How does a small protein grip a surface where charged arginines sit beside leucines and aromatic rings? Covering a charge costs it its water, while greasy side chains gain from being buried, and this site on a DUF2515 domain-containing protein from Bacillaceae presents both. Every complex here is a computed model, and every outcome is a prediction drawn from it, not a measurement.

Here is the target: MKHSVSLEIIRKSEGIKRLEHYVKNLIDHDKKAVISLLNEDTLSYPTIYVLSSTIREHNLSKHLSDRNRIALSIQKDILAKERAPAAPFPYSICDLPQYIHSVLRWMVETGSEEKLNTRYRLVIDRAAGLLTTIYQHPDDLLLVSKLLFNRKRARLSTHYVTWAYFSSHNIASLLPIGEKLLSADEEEVAFARELLHFISGLDESDDPYVYFRNWYEENLPYLLHNENSYELTAELAPYVVDHDTKYRECFSHKASSNLREDGFQSLSEQEKEQLANLSYKIRMSSRSEWIEWMNRPLSAQLMLMEEVQHDYDSR

And here is the starting minibinder, 66 residues forming two helices joined by a loop: MTLREVKMKKHILRFGIDYLSESLRDIAEGGNFTDEDLRDMMEEAIAKAKKLIAGIEEFIEDRRKQ

Computed backbone of the complex, before any changes:
């Protein structure tokens, strides 16, 4: 009677040294069994990573499933490019087949909880970067956000995965982070607040999730990606609000070619934000009141804005 | 060197510093390594440190030209 053996269970319960030893010994006795075990659909990428040198040394690559063979090719390419002068990432996909996306997803999905060491984690992080910068499928944002929170929980650096995640240039990337404000895990809530710290007022709010959702819905048409967010000393701010567009909101005073364009641009960023937010609040309350407000000189708006803000906050 | 190229080099430096720092912590705290990992880790760390030094030297030279 043959026992059913799983390489995945050996890795998880007995460790990577035991896994390598088991496979090396089995190759000597039953190479066909090793190939069968390596090609089980239920294996995870970290099991294949651990066995990569054994696979190479015993020339097993030609017997692997397409999934496993492609994953090892991606791994080899990533590790080789870490030694070369290349773009920080993502690596170019010009030479990659279109079906590589499903393998990248599998690598990240099955590999995100395994820690092993930095060399392994770099491969996972680069794979996630390819998902968000090259393929940009919406479901991949959720997957990469899970990786991001796993890295934080493990007390590992999150800078690369944060950069990769927001480099999707997809404003919807904020939504999985905002949902973490509802987590029962206080560490996840704290990290979500950290990632969303660029949102004014969120930290002071009684209900951060409701505040975030209202902010997101209000500002969605005006969000711009901020490429400066990941400089060495910069605070994280992956998006900024286009306050000029939010303030104007297609306001058209067609009777005058002498609109107040030059005055608004000279304001401080705080003044721009305050006037943009007030313009939005008035517009949502009454279109006619908004038209009247927008027709006032900018100097009058600046002088009155605190009083008017208070009035609309009371409504 | 363009503004975009300068910003890209800063990203490279930040990521390089992070991964090198994590490698050193893994070594100090007993990370879970394959034999291949052990063989390759130091050579890869040296290559990354050389990239960081080169990037810093280039950044300093660009500032002097301003």
């Amino acid at each position: 009677m043959k026992h059913s053996v799983s390489l995945e269970i050996i890795r998880k319960s007995e460790g990577i040294k035991r896994l390598e030893h088991y496979v090396k010994n089995l190759i000597d006795h039953d190479k066909k069994a090793v190939i069968s075990l390596l090609n089980e659909d239920t294996l995870s990428y970290p099991t294949i990573y651990v066995l990569s040198s054994t696979i190479r040394e015993h020339n097993l690559s030609k017997h692997l499933s397409d999934r496993n063979r492609i994953a090892l090719s991606i791994q080899k390419d990533i590790l080789a490019k870490e030694r070369a002068p290349a773009a920080p990432f993502p690596y170019s996909i010009c030479d990659l087949p279109q079906y590589i996306h499903s393998v990248l997803r599998w690598m990240v999905e099955t590999g995100s909880e395994e820690k092993l060491n930095t060399r392994y984690r770099l491969v996972i992080d680069r794979a996630a970067g390819l998902l968000t910068t090259i393929y940009q499928h919406p479901d991949d944002l959720l997957l990469v956000s899970k990786l991001l929170f796993n890295r934080k929980r493990a007390r590992l650096s999150t800078h690369y995965v944060t950069w990769a995640y927001f480099s999707s240039h997809n404003i919807a990337s904020l939504l999985p982070i905002g949902e973490k404000l509802l987590s029962a895990d206080e560490e996840e809530v704290a990290f979500a607040r950290e990632l969303l710290h660029f949102i004014s007022g969120l930290d002071e709010s009684d209900d951060p999730y409701v505040y975030f959702r209202n902010w997101y819905e209000e500002n969605l048409p005006y969000l711009l990606h901020n490429e400066n967010s990941y400089e060495l000393t910069a605070e994280l701010a992956p998006y900024v609000v286009d306050h000029d567009t939010k303030y104007r909101e297609c306001f058209s005073h067609k009777a005058s070619s002498n609109l107040r364009e030059d005055g608004f641009q000279s304001l401080s960023e705080q003044e721009k934000e305050q006037l943009a937010n007030l313009s939005y609040k008035i517009r949502m309350s009454s279109r006619s009141e908004w038209i009247e407000w927008m027709n006032r000189p900018l100097s009058a708006q600046l002088m009155l804005m605190e009083e008017v803000q208070h009035d609309y906050d009371s409504r | 060197m363009t503004l975009r190229e300068v910003k890209m080099k800063k990203h490279i430096l930040r990521f390089g510093i992070d991964y090198l720092s994590e490698s050193l912590r893994d070594i100090a705290e007993g990370g879970n390594f394959t034999d291949e990992d052990l063989r390759d880790m130091m050579e890869e760390a040296i290559a990354k440190a050389k990239k960081l030094i080169a990037g810093i030297e280039e950044f300093i030279e660009d500032r002097r030209k301003q």

Each variant makes its swaps in the binder that is the running best, initially this one.

We begin with Lys7His + Gly31Glu + Phe33Tyr, and predicted affinity is lower. In the first helix, position 7 loses its hydrogen bond to target Asn228. In the loop, phenylalanine rests against target Asn117, which tyrosine only grazes, and position 31 stays peripheral. The binder also shifts, and we cannot blame any one swap.

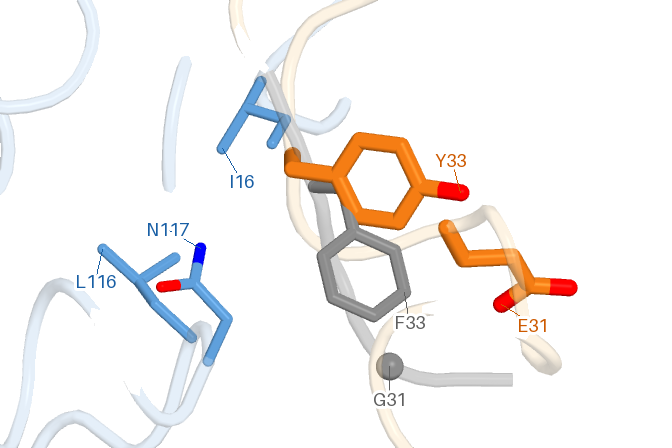
Phe33Tyr and Gly31Glu near target Ile16, Leu116 and Asn117, with old side chains gray, new ones orange and target residues blue. In every panel, a dashed line is a polar contact in that particular model; the text goes by what most predictions agree on, which may be fewer bonds.

Lys51Asn, in the second helix, is inferior by the score. Lysine hydrogen-bonds to the backbone of target Glu82 and Ala84. Asparagine, probably too short to reach, keeps only a contact with target Pro85.

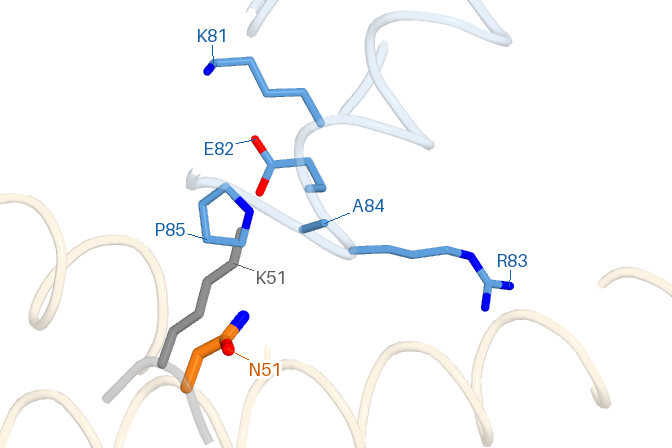
Lys51Asn beside target residues Lys81 through Pro85.

With Lys7Glu + Tyr19Ala, predicted affinity is far lower. The binder's Tyr19 lies against target Thr118, Leu122 and Tyr160 and hydrogen-bonds to Asp125. Neither new residue holds a lasting contact, and the binder moves. Losing the ring is a plausible cause, though the bond to target Asn228 goes too.

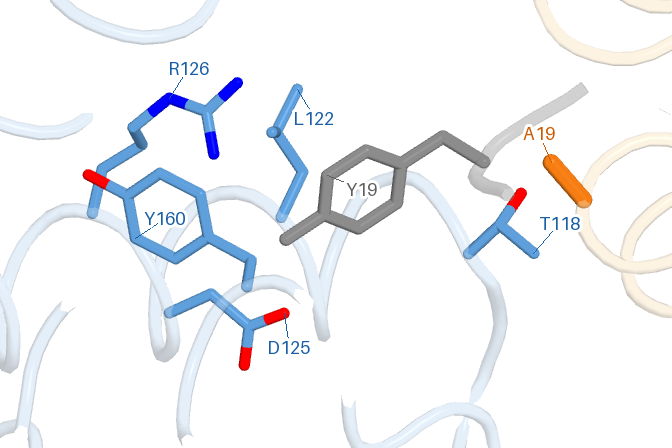
Tyr19Ala with target Thr118, Leu122, Asp125 and Tyr160.

Asp40Glu is superior by the score and becomes the running best. Aspartate, on the second helix, forms a salt bridge with target Arg119. Glutamate still leans on that arginine but bridges to target Arg83. Its extra methylene may spread the binder's negative charge more usefully between them.

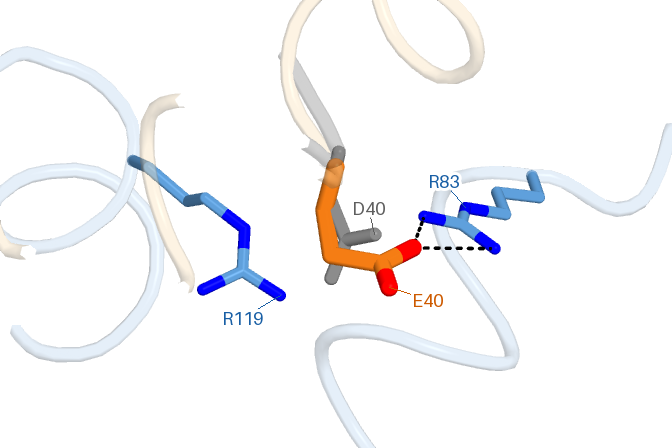
Asp40Glu with target Arg83 and Arg119.

A turn away, Glu36Lys lowers predicted affinity. Glutamate pairs with target Arg56 and Arg119, whereas lysine merely brushes target Ser53 and Glu57. The lost salt bridges seem to matter in this version of the binder.

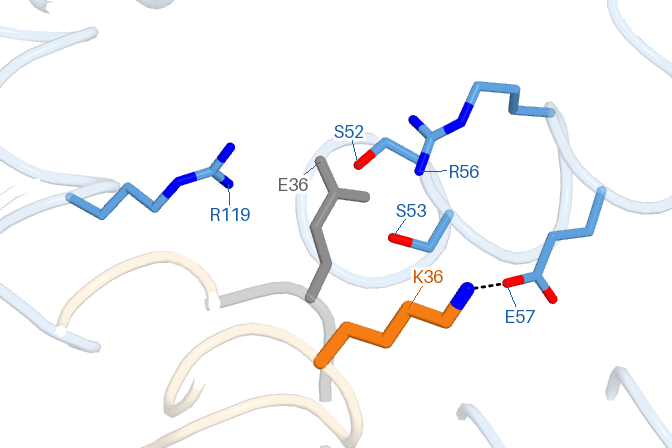
Glu36Lys among target Ser53, Arg56, Glu57 and Arg119.

Met8Ile + Arg25Tyr + Glu36Asp is far inferior by the score. Aspartate preserves the salt bridges at 36, so suspicion falls on the first helix. There, position 8 gives up its packing against target Phe89 and Trp163, and position 25 loses a hydrogen bond to the backbone of target Arg155. We cannot separate their shares.

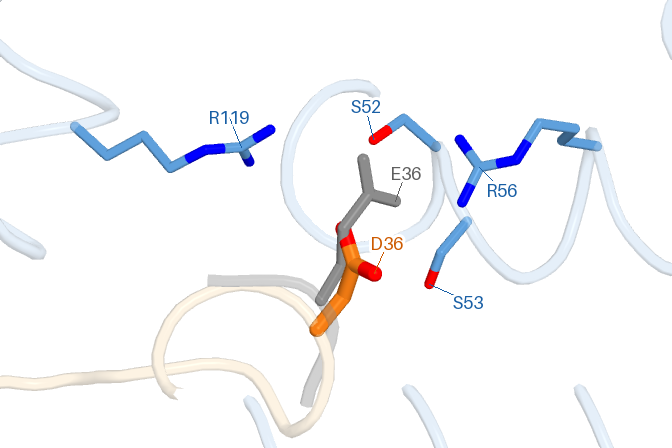
Glu36Asp with target Ser53, Arg56 and Arg119.

For Thr34Leu + Glu40Asn, predicted affinity is much lower. In the running best, Thr34 touches target Val50 and Glu40 pairs with target Arg83. The variant adds bulk to the loop and removes a charge, but it cannot be placed reliably on the target, so its contacts offer no explanation.

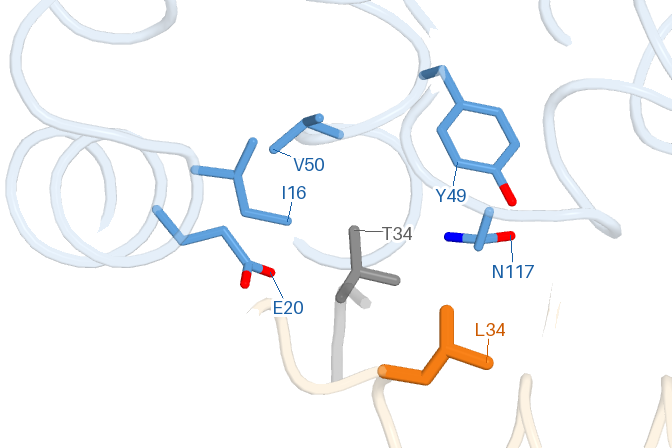
Thr34Leu near target Ile16, Tyr49 and Val50, with the variant laid onto the earlier design's pose.

Now take Arg14Leu + Asp26Ser + Gly31Ile, which is also far inferior by the score. The binder's Arg14 rests on target His159, while its Asp26 hydrogen-bonds to target Thr118 and pairs with Arg121. Short, neutral serine would struggle to replace that acid, but this is conjecture, since the swaps come together and the modelled placement is uncertain.

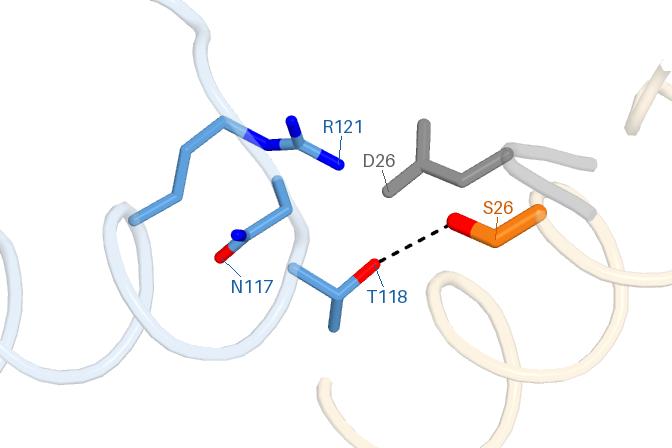
Asp26Ser with target Asn117, Thr118 and Arg121.

Val6Ile + Tyr19Leu + Glu44Met gives lower predicted affinity. Position 6 is off the interface either way. Leucine fails to reproduce the tyrosine's packing and hydrogen bond, and methionine gives up salt bridges to target Arg83 and Arg119 for a glancing contact with Thr118. The whole binder shifts, so the cause may be shared.

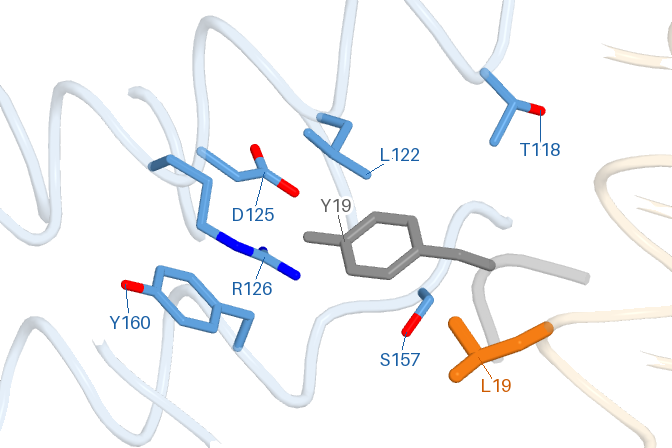
Tyr19Leu with target Thr118, Leu122, Asp125, Ser157 and Tyr160.

The single swap Asp37Gln is inferior by the score. Early in the second helix, aspartate hydrogen-bonds to target Tyr49 and Asn117 and pairs with Arg119. Longer, uncharged glutamine does none of this, and the binder's Asn32 also lets go of target Leu116. The short acid may therefore help seat the neighboring loop.

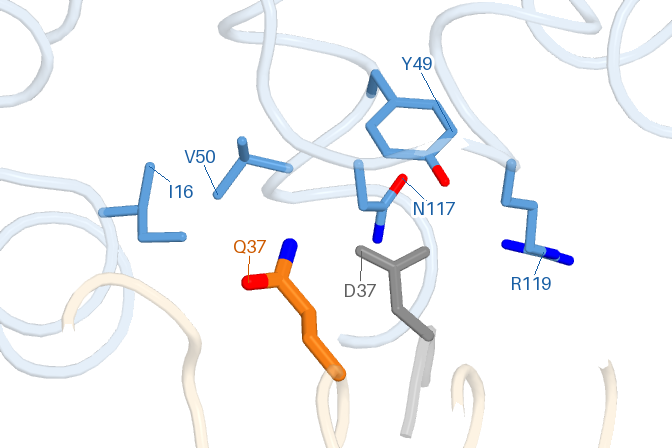
Asp37Gln with target Tyr49, Val50, Asn117 and Arg119.

In the loop itself, Asn32Asp + Phe33Val lowers predicted affinity. Position 32 loses its contact with target Ile16 and its backbone hydrogen bond to Leu116, while valine still touches target Asn117. That points toward position 32, although the smaller side chain at 33 could contribute.

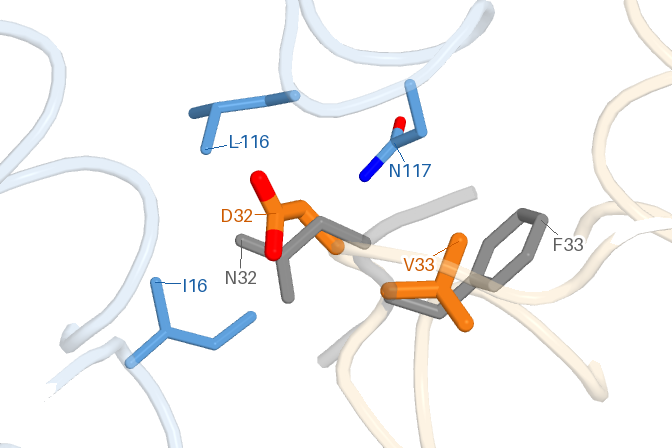
Asn32Asp and Phe33Val with target Ile16, Leu116 and Asn117.

Arg14Gln + Glu40Asp + Glu44Ile has higher predicted affinity, and all three swaps carry forward. Glutamine keeps the contact with target His159 and adds Leu232. Isoleucine trades the salt bridges at 44 for packing against target Glu82 and Leu122, while the restored Asp40 now pairs with both target Arg83 and Arg119. Perhaps one acid can serve both arginines, freeing position 44 to cover nonpolar surface, but the gain belongs to the set.

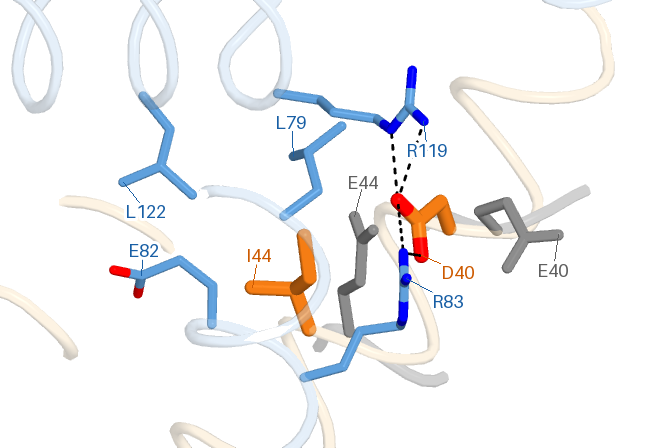
Glu44Ile and Glu40Asp with target Glu82, Arg83, Arg119 and Leu122.

His11Leu + Lys51Asn is superior by the score, giving us a new running best. Leucine loses histidine's hydrogen bond to the backbone of target Tyr230 but still lies against Tyr230 and Glu231, where it may be easier to bury. Why is Lys51Asn acceptable now? Before this swap, the lysine already only grazes target Pro85, so there is probably little left to lose.

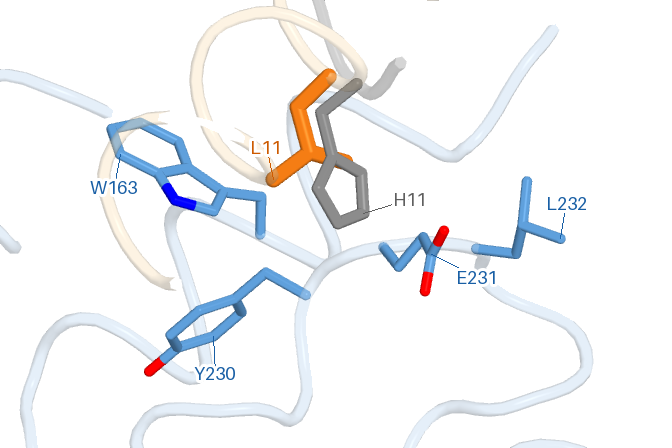
His11Leu with target Trp163, Tyr230, Glu231 and Leu232.

Glu36Arg leaves predicted affinity about the same, and the running best keeps glutamate. The salt bridges to target Arg56 and Arg119 vanish, and the new positive charge sits near Arg56. The backbone of binder Phe33 gains a hydrogen bond to target Lys17, but the contacts do not really explain why this reversal is tolerated when lysine, in an earlier background, is not.

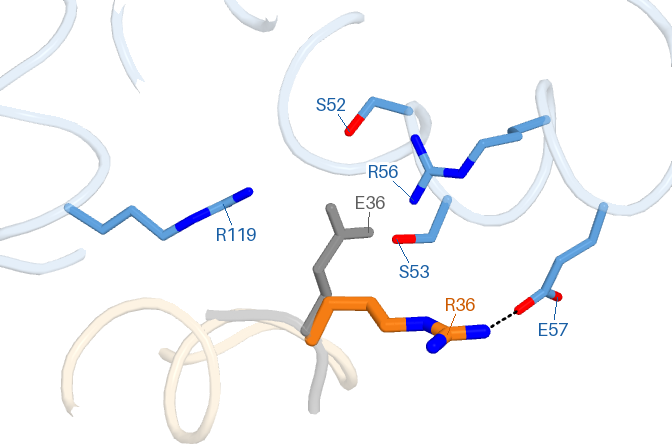
Glu36Arg among target Ser53, Arg56, Glu57 and Arg119.

Tyr19Ala + Asn32Asp + Phe33Glu is far inferior by the score. Alanine loses the packing against target Thr118 and Leu122. Positions 32 and 33 release target Leu116 and Asn117, and Asp32 pairs with target Lys17 instead. The binder shifts, and its first helix loses contacts with target His159, Trp163 and Tyr230, apparently more than a new salt bridge can repay.

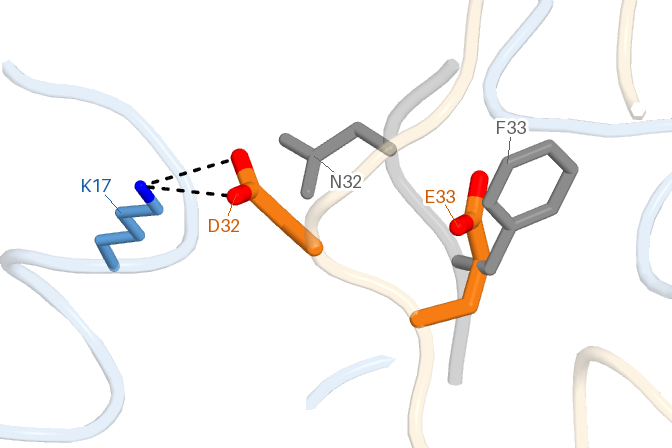
Asn32Asp and Phe33Glu near target Lys17, with the old binder laid onto the new pose.

The best design overall thus carries His11Leu + Arg14Gln + Glu44Ile + Lys51Asn, with position 40 back at aspartate. Its predicted affinity is far higher than that of the start, and its interface is modelled with confidence.

Its sequence is: MTLREVKMKKLILQFGIDYLSESLRDIAEGGNFTDEDLRDMMEIAIAKAKNLIAGIEEFIEDRRKQ

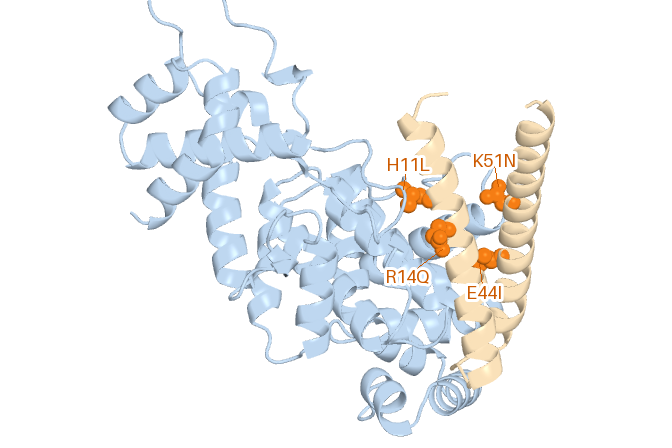
The whole final complex, with the target pale blue, the binder pale orange and side chains that differ from the start as orange spheres.

So what does this target want? Along the binder's first helix, the predictions favor a nonpolar face: Leu11 against target Tyr230, Phe15 against target His159, Tyr160 and Trp163, and Tyr19 against target Leu122. The binder's Asp18, Glu22 and Asp26 add polar bonds to target Ser157, Thr118 and Arg121, although none of these first-helix positions is tested alone.

In the loop, they favor keeping Asn32 and Phe33 against target Leu116 and Asn117. On the second helix, they favor aspartate at 37 and an acid at 40 to meet target Arg119 and Arg83, with the best design placing isoleucine beside them at 44. The value of Glu36 and Lys51, and the preferred acid at 40, appear to depend on the rest of the binder.

What the predictions disfavor is neutralizing Asp37, along with combinations that shrink Tyr19, rework the loop, or strip the contacts of binder Met8 and Arg25.